The target is a DUF465 domain-containing protein from Polyangiaceae: MTKQVQLSQGAESGADRLSEVEALHRSLDARIQELARRVYLTPAEQIEVADLKKQKLKLKDEIHALRMGSS
The starting binder is a nanobody, with residues numbered sequentially along the chain: EVQLVESGGGLVQTGDSLRLSCAASGSSSTLLALAWFRQAPGKQRELVARVFIPPQTEYADFAKVRFTISRDTAKQTVYLQMSSLRPEDTAVYYCAVAVNLQRYWGQGTQVTVSS

Here is the predicted structure of the unmutated complex.
């Protein structure tokens, strides 16, 4: 049975949670930039970019929330 | 909705190798990271290895030399190749994925290394 845990709930502490979300954001942003440099995207890559942009917004909001909570 | 199925654990001897597999399904979003964690009796769950998108790998110090994480994106499967196993590697090994601000865990697979 697969257990679902919110990323913020699955981290050990606020600092660990922020570091993890920042790493995910950097990784996904790098993928978006890589695809943006290509002359041509396959249909699957176009779907991926749209999805990654949605996930990027969620990660940015979570980073902001975690920084506000830690200050 | 994300489902993770681990396999490949078992009882082995010191010095043996094992390959763990974890297949992810049920996500309509791109998985951002896939990872293996382990938990030995009486200890906290700890990261073994993680792979991001694009592929960059992160290993715990104890795993850097002896373990290799890899990913088959087409199958949404992550692997952990373990070599030169030692008794201290005995633990339940958990697959994990990160997507949409959530981390999903598998049920775990037992790895037992006898001396």
């Amino acid at each position: 049975m697969t257990k679902q845990v919110q990323l913020s709930q699955g981290a050990e502490s606020g600092a660990d949670r922020l570091s993890e979300v920042e790493a995910l954001h950097r990784s996904l942003d790098a993928r978006i930039q890589e695809l943006a440099r290509r002359v041509y995207l396959t249909p699957a890559e176009q779907i991926e970019v749209a999805d990654l942009k949605k996930q990027k917004l969620k990660l940015k909001d979570e980073i902001h929330a975690l920084r506000m909570g830690s200050s | 909705e994300v489902q993770l199925v681990e396999s490949g654990g078992g009882l082995v001897q010191t010095g043996d190798s094992l390959r763990l597999s974890c297949a992810a399904s049920g996500s309509s979003s791109t998985l951002l990271a896939l990872a293996w964690f382990r938990q030995a009796p009486g200890k906290q769950r700890e990261l073994v290895a993680r792979v991001f998108i694009p592929p960059q790998t992160e290993y715990a110090d104890f795993a850097k030399v002896r373990f290799t994480i890899s990913r088959d994106t087409a199958k949404q499967t992550v692997y952990l190749q373990m070599s030169s196993l030692r008794p201290e590697d005995t633990a339940v090994y958990y697959c994990a994925v990160a997507v949409n601000l959530q981390r999903y865990w598998g049920q775990g697979t037992q790895v037992t290394v006898s001396s």
Every statement about binding here comes from computed structure models, not from laboratory measurement.

Problem: The first mutation is S29G, in CDR1 of the nanobody. In the starting design, S29 hydrogen-bonds to the target's D51. Glycine has no side chain at all. What happens to predicted binding when that small polar group disappears?

Solution: The mutation is predicted to impair binding, so S29 stays. G29 has only slight contact with the target's D51 and Q55, and a salt bridge elsewhere, from the binder's R50 to the target's E20, is also missing from the model. Losing the serine hydroxyl probably accounts for part of the cost.

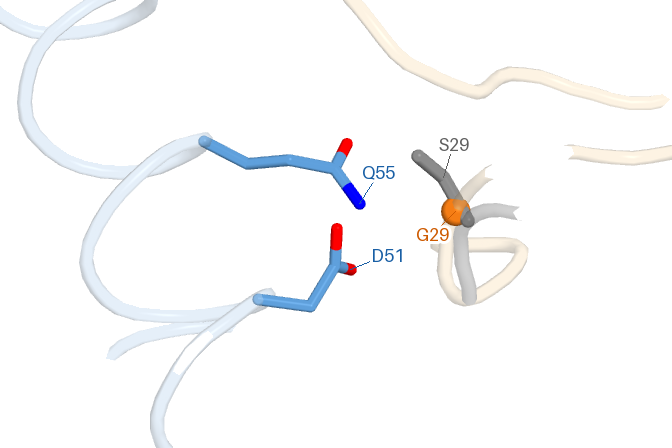
S29G, with the old side chain in gray, the new residue in orange and the target's D51 and Q55 in blue. Here and below, any dashes link polar atoms that lie close in one sampled model; a bond that most other predictions lack is treated as absent in the text.

Problem: This round makes three changes to the starting design at once: L32R/F52T/Y104S. L32 (CDR1) packs against the target's L28 and Q55, F52 (CDR2) against its A23, L24 and S27, and Y104 (CDR3) against its T2 and Q4. Can smaller or charged side chains do these jobs?

Solution: The triple mutant is much less likely to bind, by the model, and is set aside. Its placement on the target is too uncertain for new contacts to be read. Two greasy side chains and a tyrosine give way to more polar ones, which probably suits a partly hydrophobic surface poorly, but the round cannot say which change matters most.

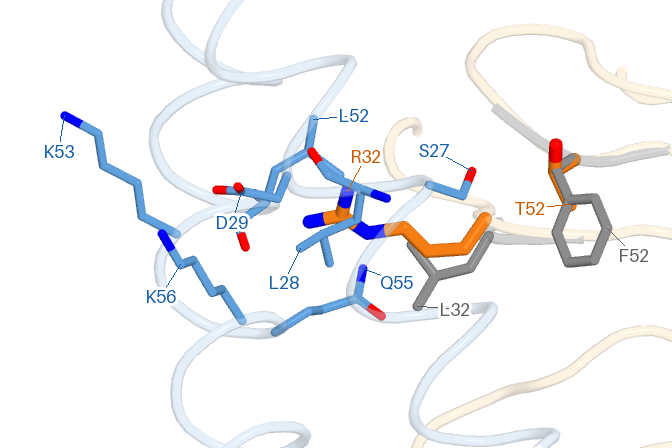
L32R and F52T, with the variant laid onto the earlier design's pose, near the target's S27, L28, L52 and Q55.

Problem: Next comes T30L, also in CDR1. T30 is busy: its backbone hydrogen-bonds to the target's D51 and Q55, its side chain hydrogen-bonds to D51, and it packs on L52. Would a larger, greasier leucine make more of L52?

Solution: In silico, T30L underperforms the working design by a wide margin, and T30 is kept. The model no longer settles on a reliable arrangement, so leucine's own contacts are unknown. A likely reason is that leucine has no hydroxyl to offer the acidic D51.

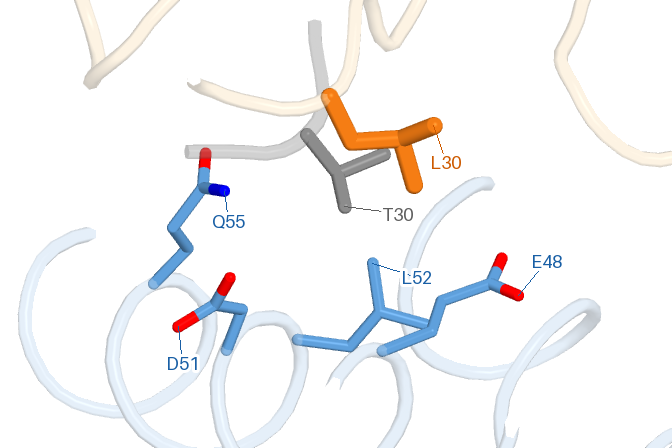
T30L beside the target's E48, D51, L52 and Q55.

Problem: Back to position 29, this time with S29T. The serine still hydrogen-bonds to the target's D51, and threonine keeps a hydroxyl while adding a methyl group. Is that a safe swap?

Solution: Not by the model, which rates S29T less likely to bind. The working design remains the starting one. The new pose is uncertain, so nothing firm can be said about what T29 touches. Since threonine could in principle make the same hydrogen bond, the contacts leave this result unexplained.

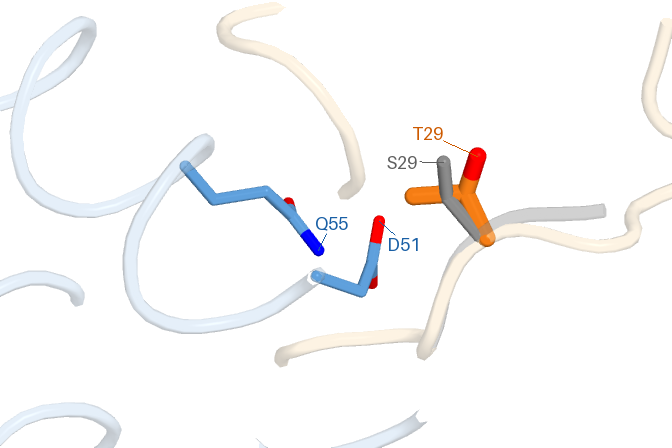
S29T beside the target's D51 and Q55.

Problem: P55D moves to CDR2, to a proline with no steady contact with the target. The mutation swaps a rigid, uncharged residue for an acidic one. Can a position that doesn't touch the target matter?

Solution: It can, it seems: P55D is predicted to improve binding and becomes part of the working design. D55 makes no steady contact either. Its neighbors change instead, with I53 now packing on the target's S27 and L28 but losing a backbone hydrogen bond to S27, and P54 no longer packing on A30. These mixed changes don't clearly explain the gain.

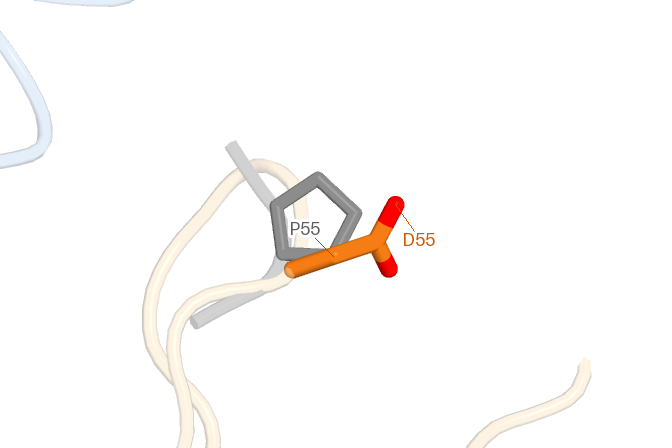
P55D, where no target residue is close enough to be drawn.

Problem: With D55 in place, the next round tries I53Y/N100T/R103Y. I53 (CDR2) packs on the target's S27, L28, R31 and L52. N100 (CDR3) hydrogen-bonds to Q55 through its backbone and to K58 through its side chain, and packs on Q55. R103 (CDR3) forms salt bridges with E12 and E20. Do these three replacements hold the interface together?

Solution: Predicted binding drops sharply, and none of the three is carried forward. The binder shifts on the target. Y53 gains hydrogen bonds to S27 and E34, and Y103 still hydrogen-bonds to E20, but T100 makes only light contact and the binder's S29 and T30 lose their hydrogen bonds to D51. Swapping the charged arginine for tyrosine gives up the salt bridges, a plausible contributor, though the changes cannot be separated.

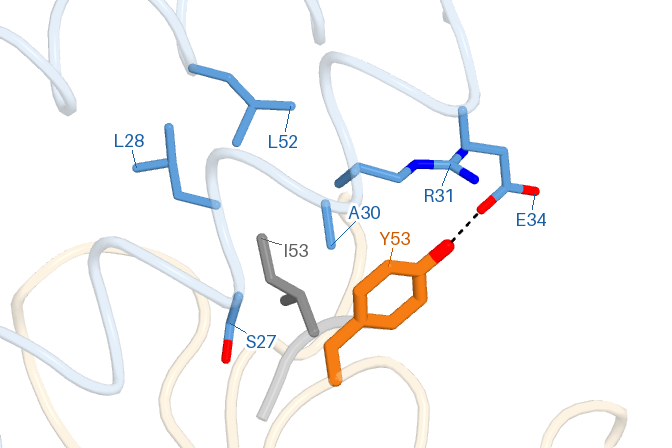
I53Y beside the target's S27, L28, A30, R31, E34 and L52.

Problem: The same working design now receives S29T/I53V/N100L. S29 hydrogen-bonds to the target's D51, I53 packs on S27, L28, R31 and L52, and N100 bonds to Q55 and K58. Valine is a modest trim of isoleucine, while leucine replaces a polar asparagine. How does the set fare?

Solution: It is far less likely to bind, by the model, and the working design stands. No dependable pose emerges, so the new contacts remain unknown. Leucine cannot replace the asparagine side chain's hydrogen bond to K58, which may contribute, but all three mutations arrive together.

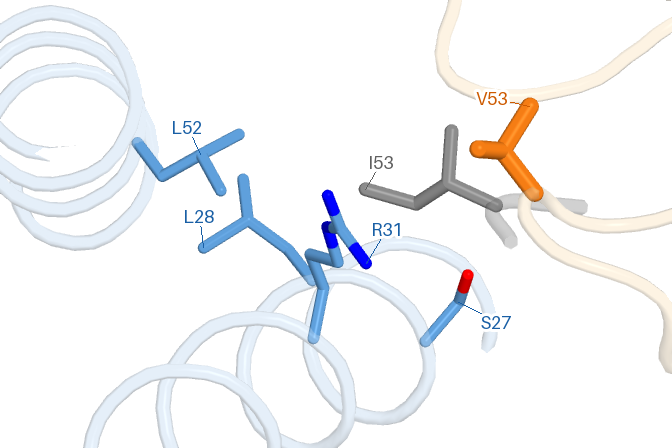
I53V beside the target's S27, L28, R31 and L52.

Problem: T30V offers a cleaner test of position 30. Valine is close to threonine in size and shape but carries a methyl group where threonine has its hydroxyl. T30 still bonds to the target's D51 and Q55 and packs on L52. How much is that hydroxyl worth?

Solution: A great deal, it appears, as T30V falls far behind in silico and T30 stays. V30 keeps the backbone hydrogen bonds to D51 and Q55 and the packing on L52. What goes missing is the side-chain hydrogen bond to D51, the likeliest reason for the drop.

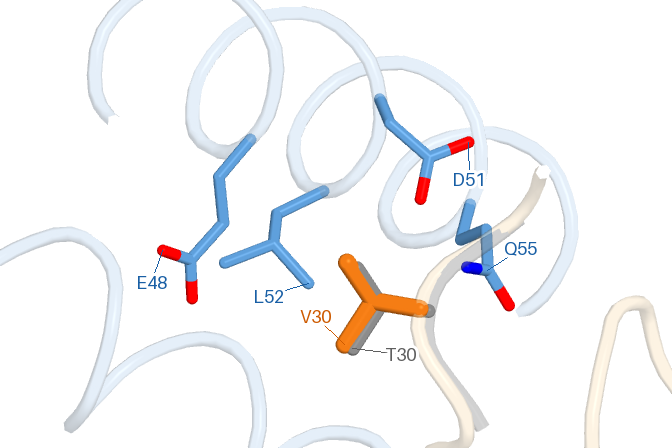
T30V beside the target's E48, D51, L52 and Q55.

Problem: P54N sits in CDR2, next to the D55 already adopted. In the working design P54 has no steady contact with the target. Does a flexible, polar asparagine find something to do there?

Solution: P54N outperforms the working design in silico and is carried forward. N54 packs on the target's S27 and A30, while the binder's I53 gives up its contact with L28. The polar side chain probably suits this spot beside a serine better than proline does.

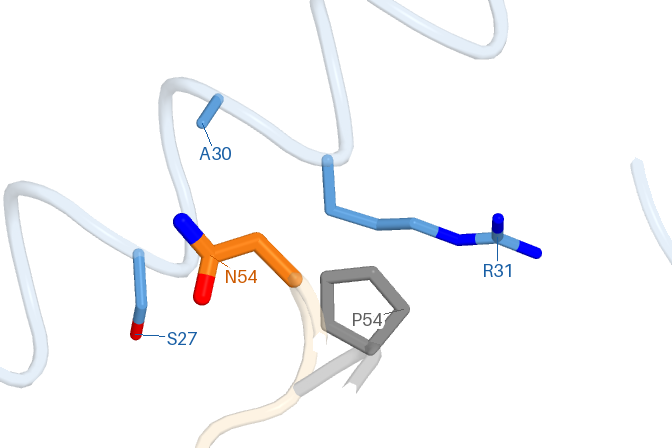
P54N beside the target's S27, A30 and R31.

Problem: The working design now carries P54N and P55D, and the new round is S29L/E58Y/R103Y. S29 hydrogen-bonds to the target's D51, E58 (CDR2) has no steady contact, and R103 makes a salt bridge with E20. Can bulkier side chains compensate for lost polar ones?

Solution: They do not in this model: predicted binding is far weaker, and the three are dropped. The pose shifts, L29 packs on D51, Y58 still reaches nothing steadily, and Y103 has only faint contact with Q4 and V5. The missing charge pair with E20 may weigh heavily, though no single mutation can be blamed.

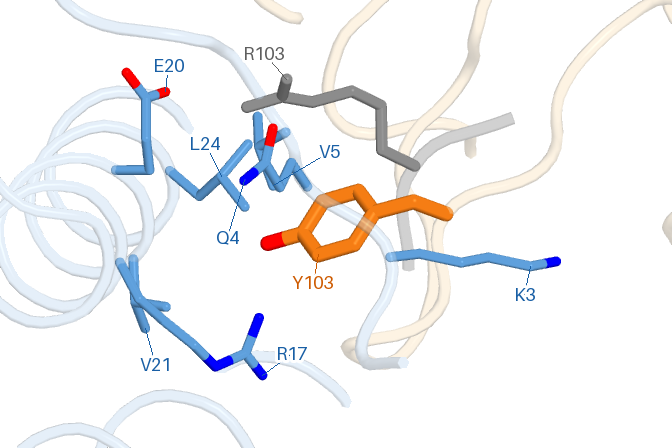
R103Y beside the target's Q4, V5, R17, E20 and L24.

Problem: L32G returns to a CDR1 leucine, this time alone. L32 packs on the target's L28 and Q55. What does the interface lose if that side chain is removed?

Solution: The model judges L32G much less likely to bind, and L32 is retained. The variant has no trustworthy pose, so its contacts cannot be described. Glycine removes the whole hydrophobic side chain that sat against L28, which probably explains much of the loss.

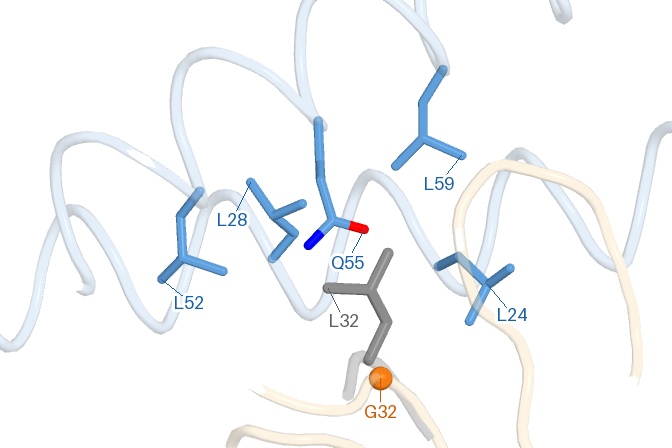
L32G, with the variant laid onto the earlier design's pose, near the target's L24, L28, L52, Q55 and L59.

Problem: Now S29G/I53V/A98N are combined. S29 hydrogen-bonds to the target's D51, I53 packs on S27, R31 and L52, and A98 (CDR3) packs on L24. S29G fell short alone in the starting design, and I53V has appeared in a losing set. Does this new company change anything?

Solution: It does, as the trio is predicted to improve binding, and all three join the working design. N98 keeps its packing on L24 and adds a hydrogen bond to E20, V53 still packs on S27 and R31, and G29 touches D51 and Q55 only lightly. The new polar contact with E20 is a reasonable candidate for the gain, but the round does not isolate it.

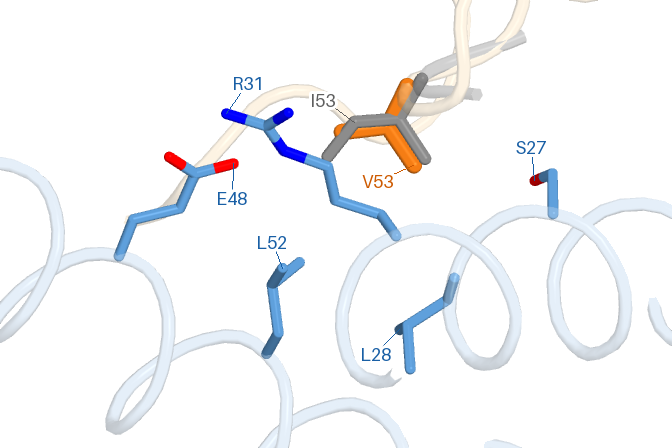
I53V beside the target's S27, L28, R31, E48 and L52.

Problem: L101E tests CDR3. L101 packs on the target's K58, L59 and E62, and its backbone hydrogen-bonds to R17. Glutamate could be drawn to the lysine, but it would also sit near another acid. Which matters more?

Solution: L101E is far less likely to bind, by the model, and L101 remains. The pose is too unsure to show where E101 goes. Giving up a greasy side chain beside L59 for a negative charge near E62 is the probable problem.

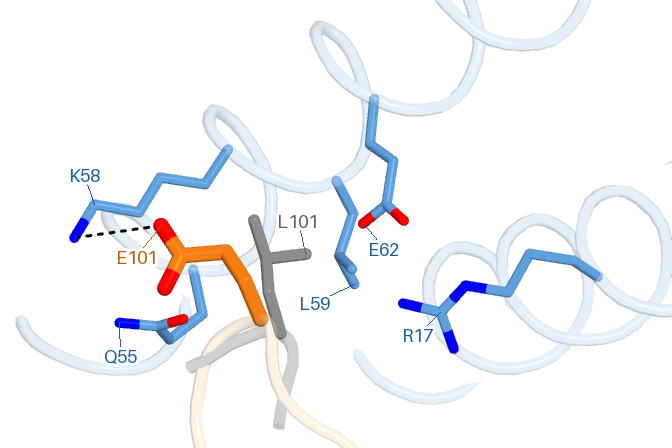
L101E beside the target's R17, Q55, K58, L59 and E62.

Problem: G29W puts the largest side chain where the working design has the smallest. G29 has only light contact with the target's D51 and Q55. Does filling that space help?

Solution: Predicted binding is essentially unchanged, so G29 is kept. W29 packs on D51, K54 and Q55, and elsewhere the binder's V53 gains contact with L28 and N100 with K58. More contact does not mean a better prediction here, perhaps because those polar neighbors offer an aromatic ring little.

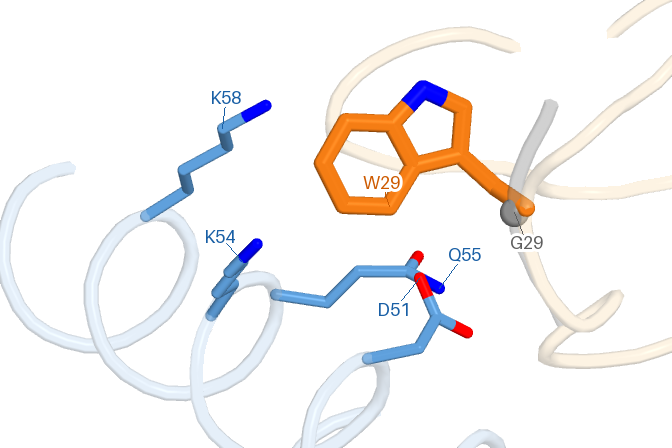
G29W beside the target's D51, K54, Q55 and K58.

Problem: The next set is G29D/N100G/R103E. G29 makes slight contact with D51 and Q55, N100 bonds to Q55 and K58, and R103 holds its salt bridge with E20. Two of the new side chains are acidic. How does the target receive them?

Solution: The set underperforms badly in silico and goes no further. The binder takes up a different pose, in which D29 and G100 have no steady contact and E103 packs on V39. Acidic side chains facing the target's D51 and E20 would be expected to repel them, a likely but unseparated cause.

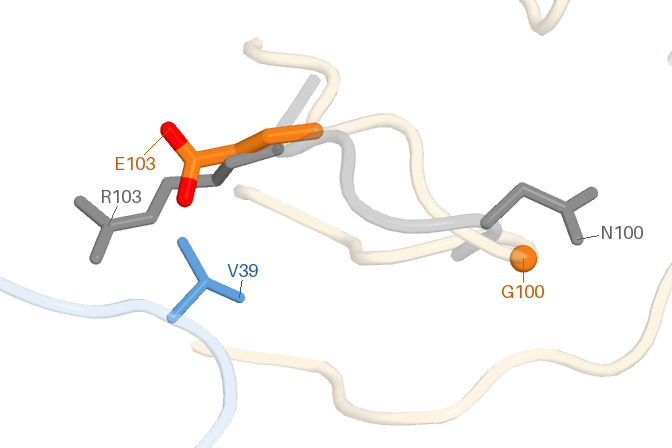
R103E and N100G, with the old binder laid onto the new pose, near the target's V39.

Problem: N54T/N98S/N100G shortens or reshapes three asparagines. N54 packs on the target's S27, A30 and R31, N98 hydrogen-bonds to E20 and packs on L24, and N100 bonds to Q55 and K58. Are these side chains replaceable?

Solution: Together the replacements are predicted to impair binding, so the asparagines stay. T54 keeps its packing and even gains a hydrogen bond to S27. S98, however, loses the bond to E20, and G100 keeps only its backbone bond to Q55. The lost polar contacts probably outweigh the gain.

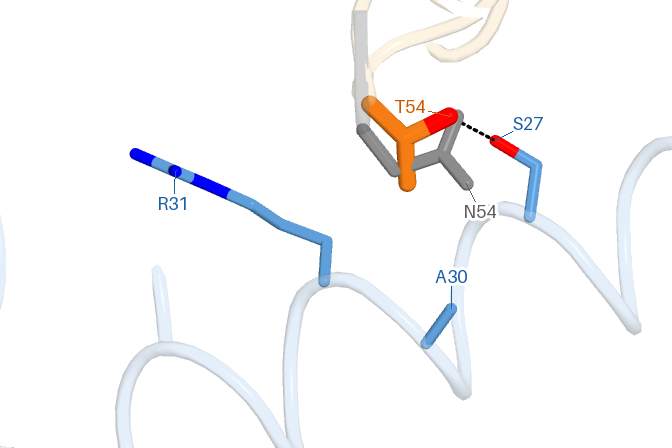
N54T beside the target's S27, A30 and R31.

Problem: G29N/L101I/R103Y mixes a polar addition, a subtle change of shape and a loss of charge. G29 has light contact with D51 and Q55, L101 packs on K58, L59 and E62 with a backbone bond to R17, and R103 pairs with E20. What is the net effect?

Solution: The net effect is a large predicted loss, and the working design is unchanged. The pose shifts. N29 hydrogen-bonds to D51 and I101 keeps its packing, but the bond to R17 goes, Y103 packs on L7 instead of pairing with E20, and N98 loses its own bond to E20. Weaker polar contact with E20 is a plausible reason, not an isolated one.

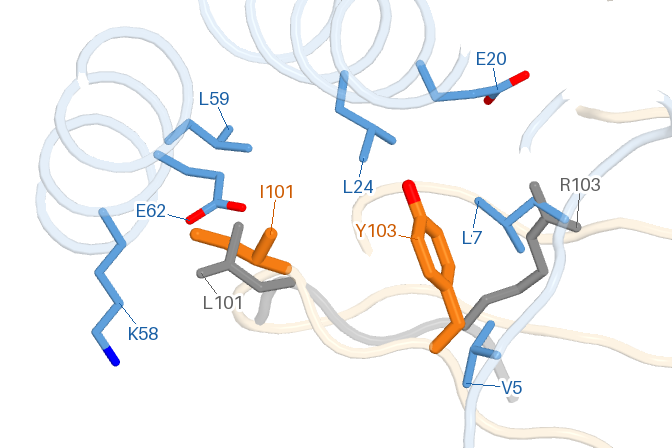
L101I and R103Y beside the target's V5, L7, E20, L24, K58, L59 and E62.

Problem: F52N examines the CDR2 phenylalanine by itself. F52 packs on the target's A23, L24 and S27. Asparagine has served well at position 54, so could it serve here too?

Solution: Here it is predicted to impair binding severely, and F52 is kept. N52 packs only on S27. N54 picks up hydrogen bonds to the backbone of S27 and R31, but L32 loses contact with L24 and N98 its bond to E20. Asparagine is probably too small and polar to replace an aromatic ring against A23 and L24.

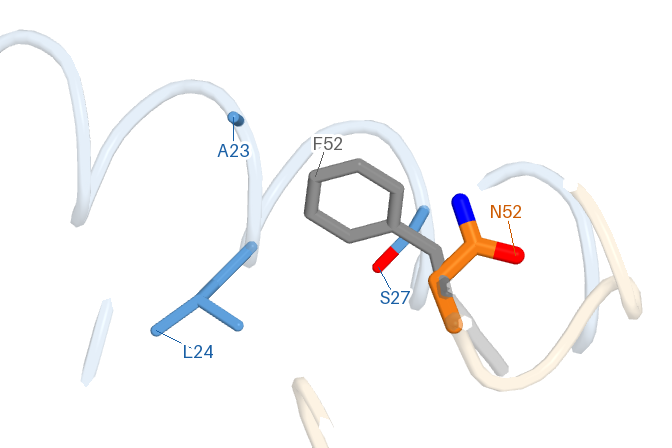
F52N beside the target's A23, L24 and S27.

Problem: V53T/N98W/N100S changes three contact positions. V53 packs on the target's S27 and R31, N98 bonds to E20 and packs on L24, and N100 bonds to Q55 and K58. Can a hydroxyl, an indole and a shorter polar group take over?

Solution: The model makes this set far less likely to bind, and it is rejected. No reliable pose is available to show the new contacts. Tryptophan is much larger than asparagine and may not fit against L24 and E20, but the three effects remain entangled.

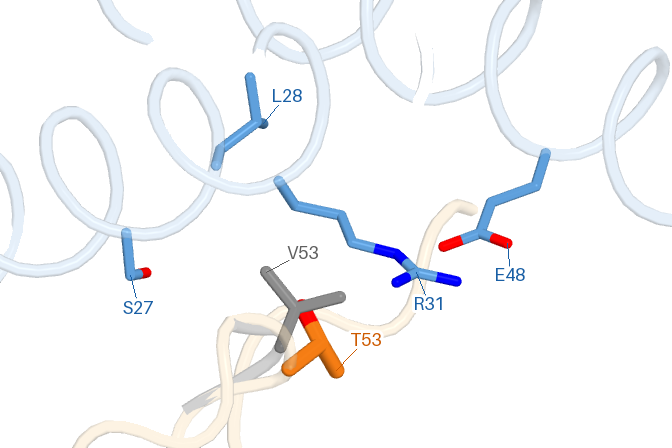
V53T, with the variant laid onto the earlier design's pose, near the target's S27, L28, R31 and E48.

The best design overall therefore carries S29G/I53V/P54N/P55D/A98N, and its predicted binding is far better than the starting design's: EVQLVESGGGLVQTGDSLRLSCAASGSSGTLLALAWFRQAPGKQRELVARVFVNDQTEYADFAKVRFTISRDTAKQTVYLQMSSLRPEDTAVYYCAVNVNLQRYWGQGTQVTVSS

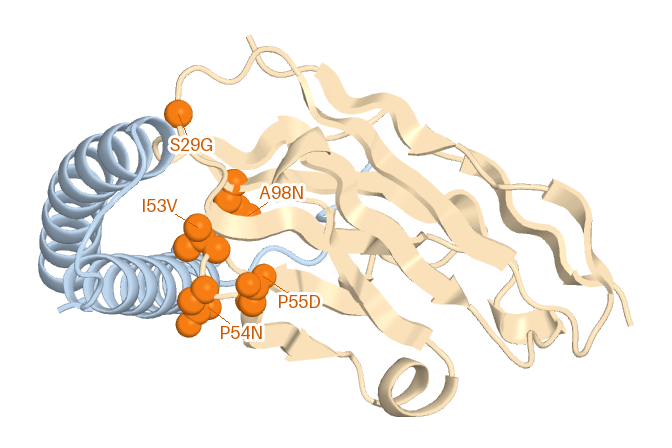
The whole final complex, with the target in pale blue, the binder in pale orange and the side chains that differ from the start as orange spheres.

What does this target want from a binder? The predictions favor hydrophobic side chains against its helices, with polar groups placed precisely around them. On the binder, L32, F52 and L101 supply the greasy contacts, reaching the target's L24, L28 and L59 among others. Single changes to glycine, asparagine and glutamate, respectively, are all heavily penalized. Position 30 wants threonine: both leucine and valine fail alone, which points to the hydroxyl facing D51.

Other lessons are softer. R103 pairs with the target's E20, and every set replacing it with tyrosine or glutamate does much worse, though never in isolation. N100 likewise appears worth keeping for Q55 and K58, again only on combined evidence. N98 arrives in a successful trio, while serine and tryptophan there belong to losing sets. Position 53 accepts isoleucine or valine, with tyrosine and threonine seen only in failures. Asparagine at 54 and aspartate at 55 each help alone, the latter for no visible reason. Position 29 depends on context: glycine hurts at first, later joins a winning set, and then does about as well as tryptophan.

The predictions advise against putting polar or charged groups where the greasy contacts sit, placing acids opposite E20, or counting extra contact as a gain in itself.